Scientist: The target is a 3-hydroxyacyl-[acyl-carrier-protein] dehydratase from Periweissella, an enzyme of fatty acid synthesis.

Its sequence is: MSDEVILDSVAIQKILPHRYPMLMIDQVVGLEPGVSCTAIKNVSVNEEIFVGHFPGDPVLPGAFVIEALAQTGAVALLSMPEFEGKTAYFGGIKTAKFRKMSKPGTQLRLEVTLDKIRGNIGQGKGIAYIGTKKAVDAELTFVIG

The starting design is an 82-residue minibinder: SRREELFEEILKHLPPEDREEFKQLYKELKNTDIAEEAFEIILAALSAEPYNDDPDYRANQMSPKSILFFLKLELRSYRRYR

Folding the sequences together gives this model.
Amino acid sequence: MSDEVILDSVAIQKILPHRYPMLMIDQVVGLEPGVSCTAIKNVSVNEEIFVGHFPGDPVLPGAFVIEALAQTGAVALLSMPEFEGKTAYFGGIKTAKFRKMSKPGTQLRLEVTLDKIRGNIGQGKGIAYIGTKKAVDAELTFVIG
Amino acid sequence: SRREELFEEILKHLPPEDREEFKQLYKELKNTDIAEEAFEIILAALSAEPYNDDPDYRANQMSPKSILFFLKLELRSYRRYR
Repeated sequence: MSDEVILDSVAIQKILPHRYPMLMIDQVVGLEPGVSCTAIKNVSVNEEIFVGHFPGDPVLPGAFVIEALAQTGAVALLSMPEFEGKTAYFGGIKTAKFRKMSKPGTQLRLEVTLDKIRGNIGQGKGIAYIGTKKAVDAELTFVIG
Repeated sequence: SRREELFEEILKHLPPEDREEFKQLYKELKNTDIAEEAFEIILAALSAEPYNDDPDYRANQMSPKSILFFLKLELRSYRRYR
């Protein structure tokens, strides 16, 4: 079964300030405000980064997957009523692990769960999947302002 | 400042031929609200633990050219819609 789309790309842009070419998430397919978000990124051969990373061997850099996880987490935070109209700043990464490469034709399932929100600081764990396998996981910090 | 600290740390990872371009990008980014996010992500990718025995681990790290390209994309996105 495919997941139902909860937010399409247009709806995501009403929540996030990110735009082409750095809006990384295509769809939100799971959302519990303040708790979790699941998003989809389709890795396309037509992405400009593949010109240089790497010639003849296209691989999406890990930084772009982390950016996608950050955007996924920001949706979970900014969809909360108390944070409507605010900005989520990325406050840092405690850990990041790169397990599998993301190549053109890959669909990334991006799952972020918020562990705690303390005042204007949120923390969570993000995991990007290819199928059932973890490709990237990271501990994320957000600052809301 | 935090952005200045992050800038200096990224600079250490660049070969001399790429540092001038990075400095130019920093001048354009430093007064934006996206600079710290962009720099934090780059440093996380540069400092991620190696996946043991993975011969393709280098593909997940950012080359100097990929760092510059990431920042150019961030600026392009910022300017288009802000």

What is the site like?

Colleague: It is a largely nonpolar surface with charged and polar residues around it. The binder's third helix lies against target A63, I66, F90, I93 and F98. Its fourth covers the target loop from R19 to M22, along with E48, I49, H53 and F64. All the structures and mutation effects here are computed, not measured.

Scientist: Call the best design so far the template. Is N60G tolerated without loss of affinity?

Colleague: Yes, predicted affinity is about unchanged, so the template stays. In a binder loop, N60 only grazes target M101, and glycine only grazes target G62 and F98. Binder D33 gains packing and a hydrogen bond with target Y89, to no evident benefit.

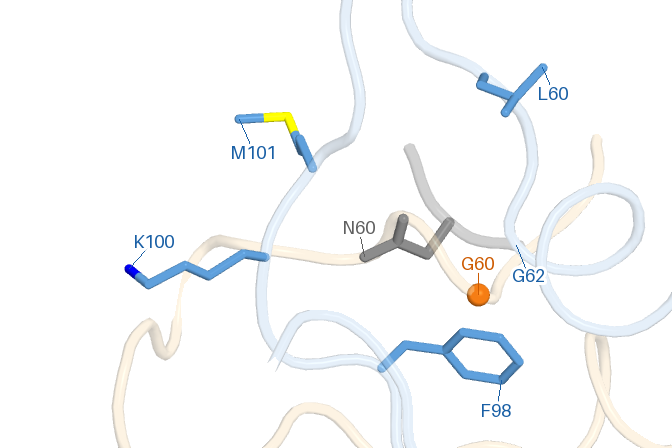
N60G, with the old side chain in gray, the new residue in orange, and target L60, G62, F98, K100 and M101 in blue. Throughout, dashed lines are the polar contacts of just the one model drawn; the text follows the consensus of the predictions, so the two can differ.

Scientist: Is D53E likely to make the binder stickier?

Colleague: No, predicted binding is much the same, and the mutation is left out. The loop aspartate has no stable target contact. Glutamate keeps the charge and reaches farther, but merely brushes target R99.

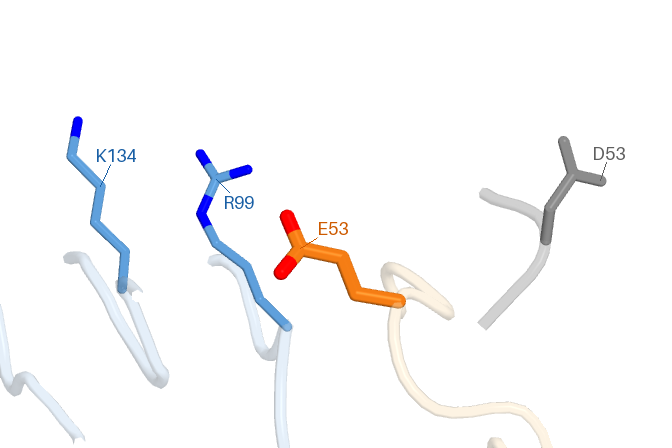
D53E near target R99 and K134, with the old binder laid onto the new pose.

Scientist: How does predicted affinity change with Y81R?

Colleague: It rises, and this candidate becomes the template. Just past the fourth helix, tyrosine rests against target R19, whereas arginine rests against target P17. Binder R82 also gains a hydrogen bond to the backbone of target Q13, so the tail may sit better. The contacts between binder D33 and target Y89 appear again, though they bring no gain with N60G.

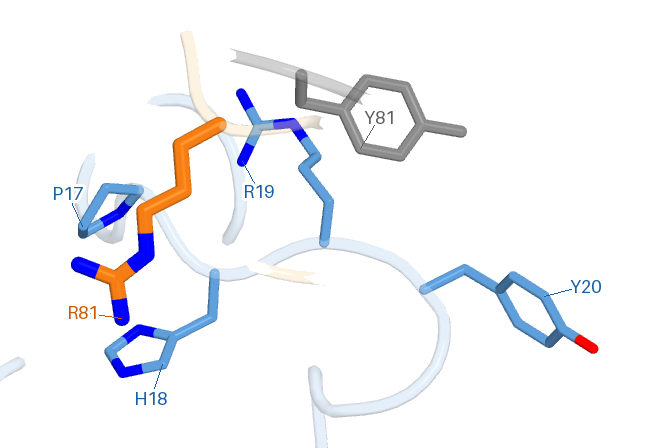
Y81R beside target P17, H18, R19 and Y20.

Scientist: Up, down, or flat: binding after L73F?

Colleague: Up, in the prediction, and F73 is carried forward. This fourth-helix leucine contacts target P21, M22 and F64. Phenylalanine keeps those and adds target E48 and I49, suggesting that the broader ring fills the space better. Binder S63 and S66 also pick up target F54 and P61, respectively, while binder R82 loses its hydrogen bonds to the target backbone.

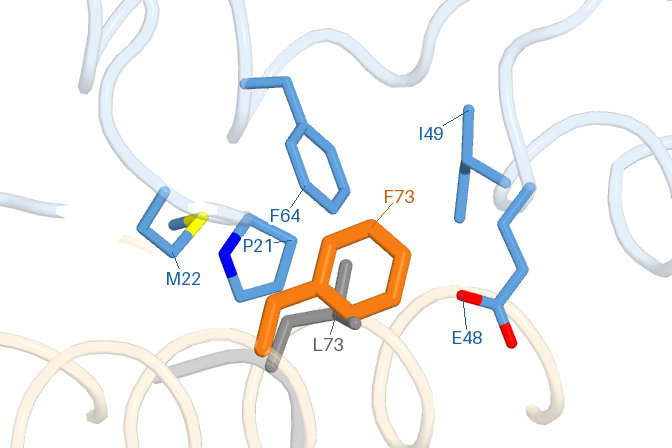
L73F among target P21, M22, E48, I49 and F64.

Scientist: If the A45M variant were made, would it lose grip on the target?

Colleague: Yes, its grip is expected to loosen, so alanine stays. From the third helix, A45 fits against target A63 and F98. Methionine adds target G62, but binder F70 loses contact with target E67. The longer side chain may disturb how the helices seat.

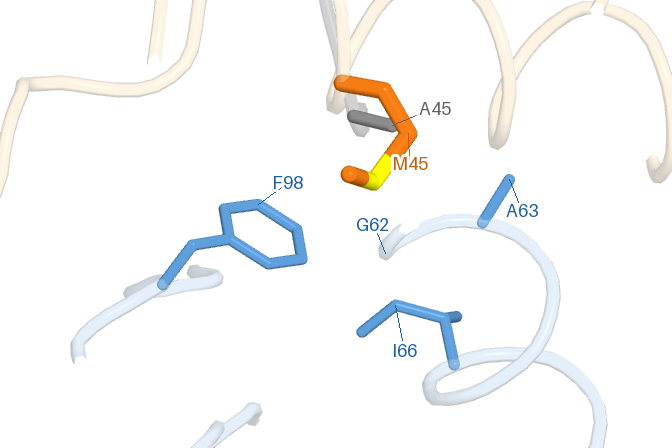
A45M with target G62, A63, I66 and F98.

Scientist: Is A59L tolerated without loss of affinity?

Colleague: Yes, with modelled affinity about level and no change of template. This loop position trades a glancing contact with target F54 for one with target M101, so the extra nonpolar bulk seems to find little to bury against.

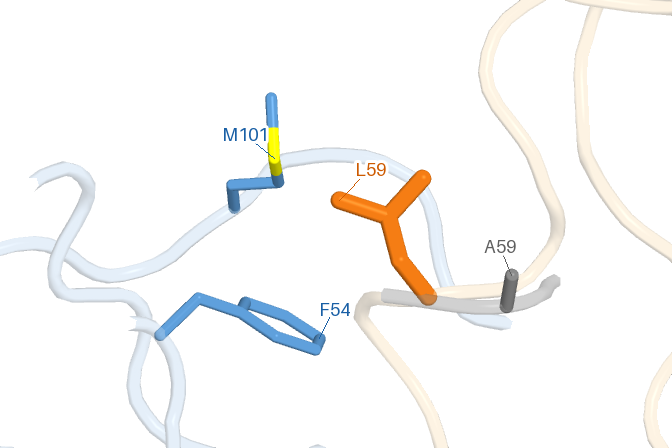
A59L near target F54 and M101.

Scientist: Is S77Y likely to make the binder stickier?

Colleague: No, it is predicted to be less sticky, and serine stays. In the fourth helix, S77 hydrogen-bonds to the backbone of target R19 and touches target M22. Tyrosine does both and adds target P21, but contacts shift elsewhere, with binder A45 leaving target A63 and binder N60 leaving target F54. Making room for the ring may cost more than it returns.

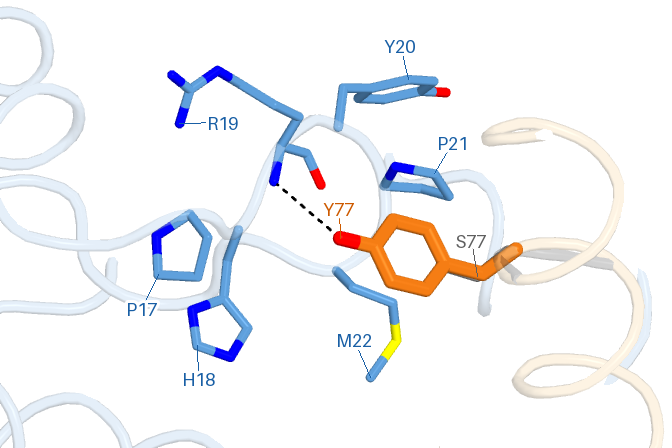
S77Y beside target residues P17 through M22, with the old binder laid onto the new pose.

Scientist: Describe the change in predicted affinity from Y57R+N60G+E74Q.

Colleague: Predicted affinity rises, and all three enter the template. In the binder loop, R57 gives up the tyrosine's contacts with target F98, K100 and M101, which binder A59 takes over. G60 loses the asparagine's packing against target F54 and M101 and a backbone hydrogen bond to target H53.

In the fourth helix, E74 sits near the like charge of target E67. Neutral Q74 hydrogen-bonds to it instead and still touches target M22. Relieving that repulsion is a plausible benefit, but this candidate cannot separate the mutations' contributions.

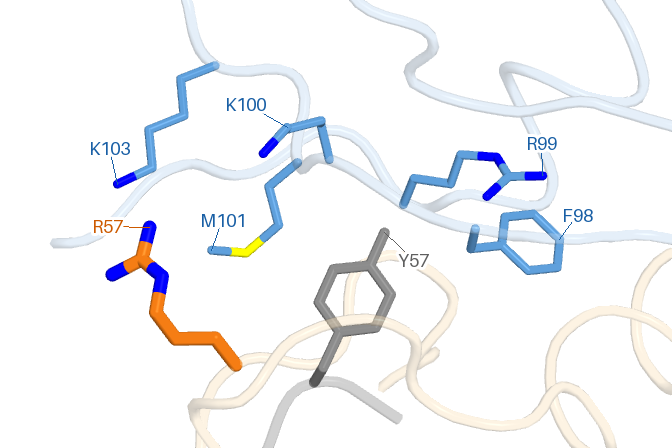
Y57R with target F98, R99, K100, M101 and K103.

Scientist: Is binding up, down, or flat after I41L+F73D+S77H?

Colleague: Far down, by prediction, so the template stands. The candidate has no reliable bound pose from which to read new contacts. In the template, I41 meets target A63, I66 and F90, F73 covers the patch around target F64, and S77 bonds to the target backbone. Aspartate would put a charge on that mostly nonpolar patch, near acidic target E48, but leucine's different branching or histidine's bulk could also hurt.

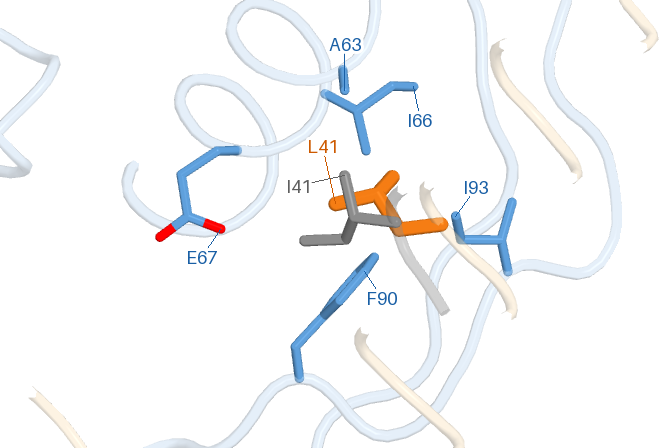
I41L with target A63, I66, E67, F90 and I93.

Scientist: Would an A44N+A48L+Y51D variant lose its grip?

Colleague: Yes, the predicted grip loosens greatly, and none of these is kept. Beforehand, third-helix A44 touches target I93, while binder loop residues A48 and Y51 touch target F98 and K97, respectively. Afterward, the binder cannot be placed with confidence. Enlarging the alanines may crowd the interface, and swapping a ring for a charge may cost packing, but the cause is unresolved.

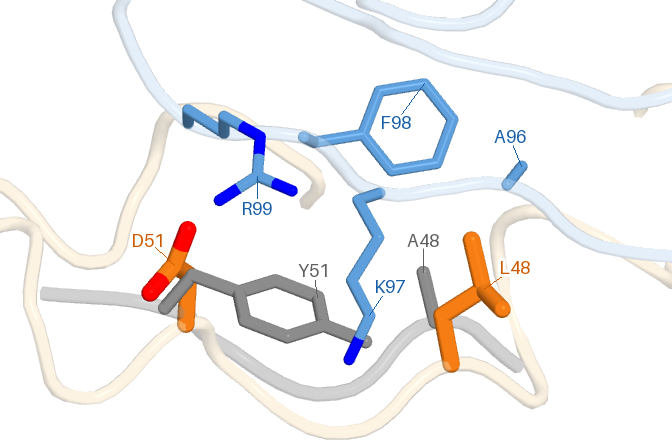
Y51D and A48L beside target A96, K97, F98 and R99.

Scientist: Can the binder take R80S without losing affinity?

Colleague: Yes, computed affinity hardly moves, and the template keeps arginine. Serine at this fourth-helix position still touches target R19 but drops the hydrogen bond to the backbone of target Y20. That bond may matter little, or new contacts, such as binder Y51 with target F98 and R99, may compensate.

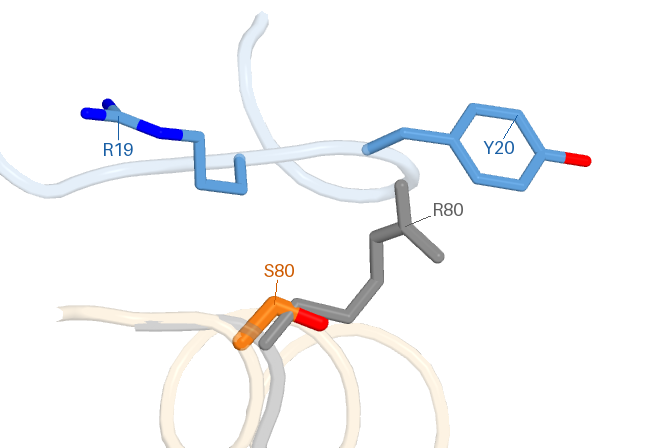
R80S beside target R19 and Y20.

Scientist: Is S77A likely to give a stickier binder?

Colleague: No, the prediction is less sticky, so it is set aside. Alanine still touches target M22 but has no hydroxyl to bond with the backbone of target R19. Binder Q74 also loses its hydrogen bond to target E67. Small size alone seems insufficient here.

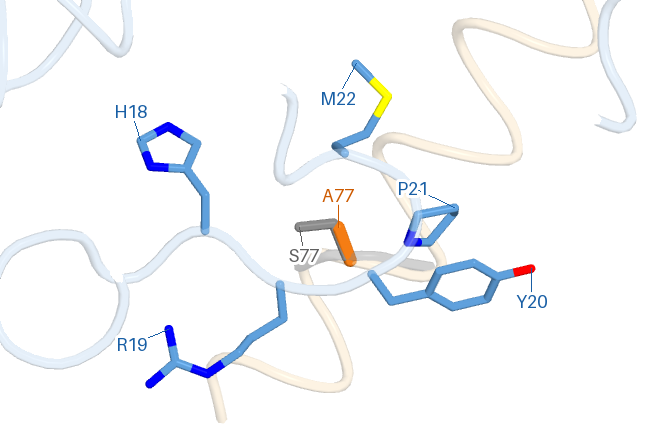
S77A beside target H18, R19, Y20, P21 and M22.

Scientist: What happens to predicted affinity with Q61I?

Colleague: It holds steady, as does the template. This loop residue exchanges a backbone hydrogen bond to target H53 for one to the backbone of target G62, and leans on target F98. Binder Y51 gains contacts around target F98 and K100 as binder A59 loses them, so the exchanges may cancel.

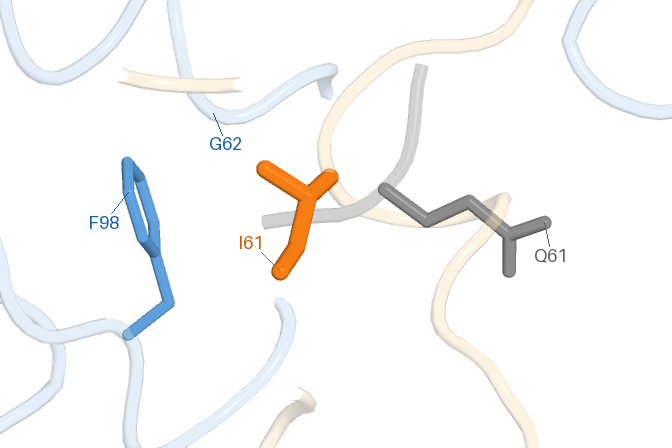
Q61I with target G62 and F98.

Scientist: Up, down, or flat after S66Q?

Colleague: Predicted binding is down, and serine stays. In the fourth helix, S66 nestles against target H53 and P61. Glutamine touches target H53 and F54 instead, and binder Q61 loses its backbone hydrogen bond to that histidine. The longer side chain probably fits this spot less well.

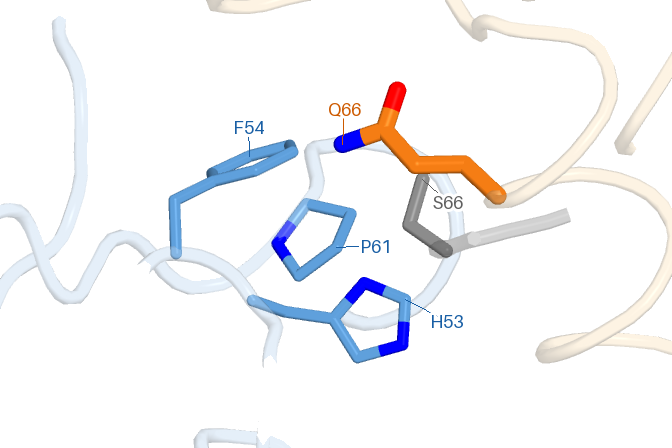
S66Q with target H53, F54 and P61.

Scientist: If S77T were made, would the binder lose grip?

Colleague: Yes, its modelled grip loosens sharply, so the template is unchanged. Threonine keeps contact with target M22 but, despite its hydroxyl, loses the bond to the backbone of target R19. Binder F70 and Q74 both come away from target M22, and binder D33 from target Y89. The extra methyl may obstruct a close fit. Taken with tyrosine and alanine, this suggests the position needs both compactness and a well-placed hydroxyl.

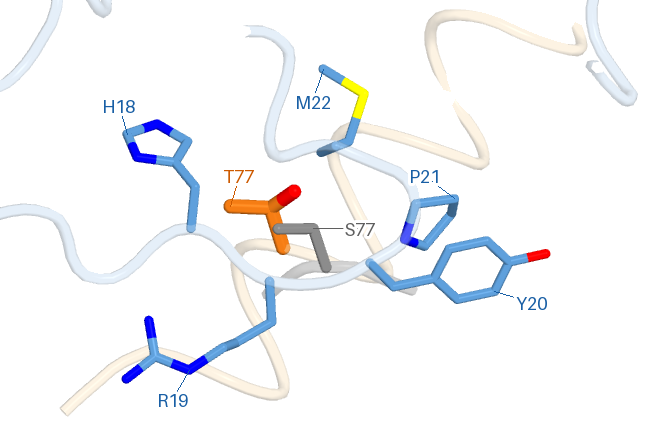
S77T beside target H18, R19, Y20, P21 and M22.

Scientist: Is E28A tolerated without loss of affinity?

Colleague: Yes, and predicted affinity even improves, making this candidate the template. Neither residue at this second-helix position has a lasting target contact, so direct contacts do not explain it. Binder E37 gains a hydrogen bond to target H18 and packing against target E67, which hints at an indirect effect on how the binder sits.

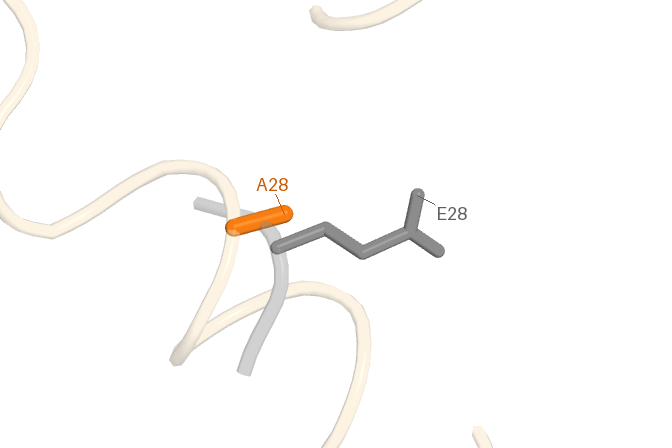
E28A, with no target residue close enough to be drawn.

Scientist: Is E likely to be stickier than S in the S66E candidate?

Colleague: No, that binder is expected to be less sticky, and S66 remains. Glutamate adds a hydrogen bond to target H53 but loses target P61, while binder F69 loses target V51. Both glutamine and glutamate give up the proline contact, which points to length more than charge.

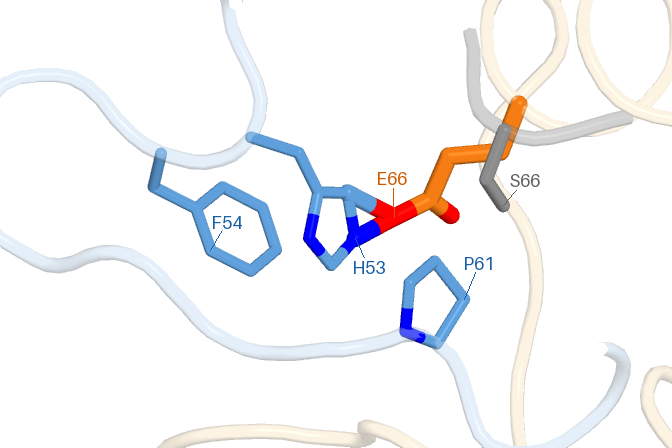
S66E with target H53, F54 and P61.

Scientist: Describe the change in predicted affinity from E37S.

Colleague: It falls, so glutamate stays. Serine at this third-helix position keeps contact with target F90 but loses the hydrogen bond to target H18 and the packing against target E67. Those contacts apparently outweigh the cost of holding two glutamates close together.

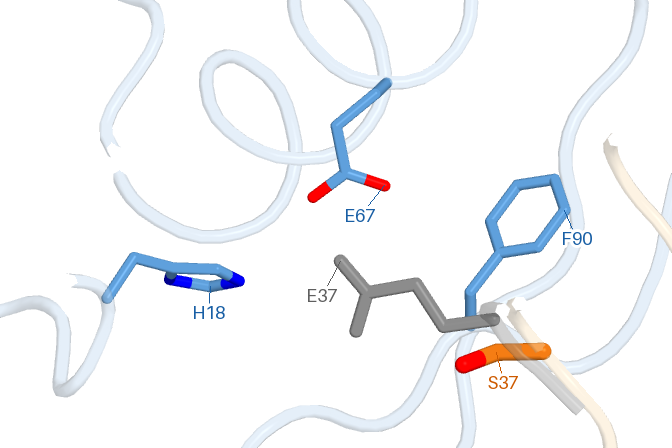
E37S with target H18, E67 and F90.

Scientist: Which design is best overall?

Colleague: The template carrying E28A+Y57R+N60G+L73F+E74Q+Y81R. It is predicted to bind far better than the start, and its interface is modelled with confidence.

Its sequence is: SRREELFEEILKHLPPEDREEFKQLYKALKNTDIAEEAFEIILAALSAEPYNDDPDRRAGQMSPKSILFFLKFQLRSYRRRR

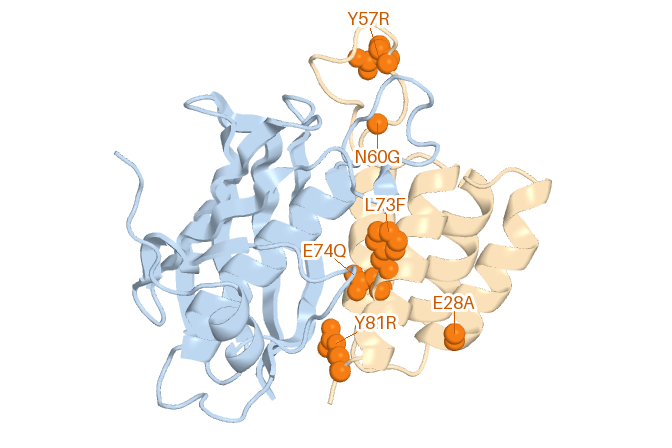
The whole final complex, with the target pale blue, the binder pale orange, and side chains that differ from the start as orange spheres.

Scientist: What does this target want from a binder?

Colleague: The predictions favor a nonpolar core carried by two helices. Binder F70 and F73 cover target M22 and F64, with an aromatic ring preferred to leucine at 73. Binder I41, A44 and A45, with nearby A48, cover the surface around target A63, I93 and F98.

Around that core, they favor precisely placed polar groups: binder S77 at the backbone of target R19, and binder E37 reaching target H18. They also favor a small residue at binder 66, against target H53 and P61, arginine at binder 81, and alanine at binder 28, away from the interface. Neutral Q74 opposite target E67 looks suitable, though its support comes only from a combined change. Single substitutions at binder 53, 59, 60, 61 and 80 make little predicted difference.

The predictions argue against lengthening binder 45 or 66, shortening binder E37, or replacing binder S77, even with threonine. Less certainly, since those mutations come in groups, they discourage a charge at binder 73 and extra bulk at binder 44 and 48.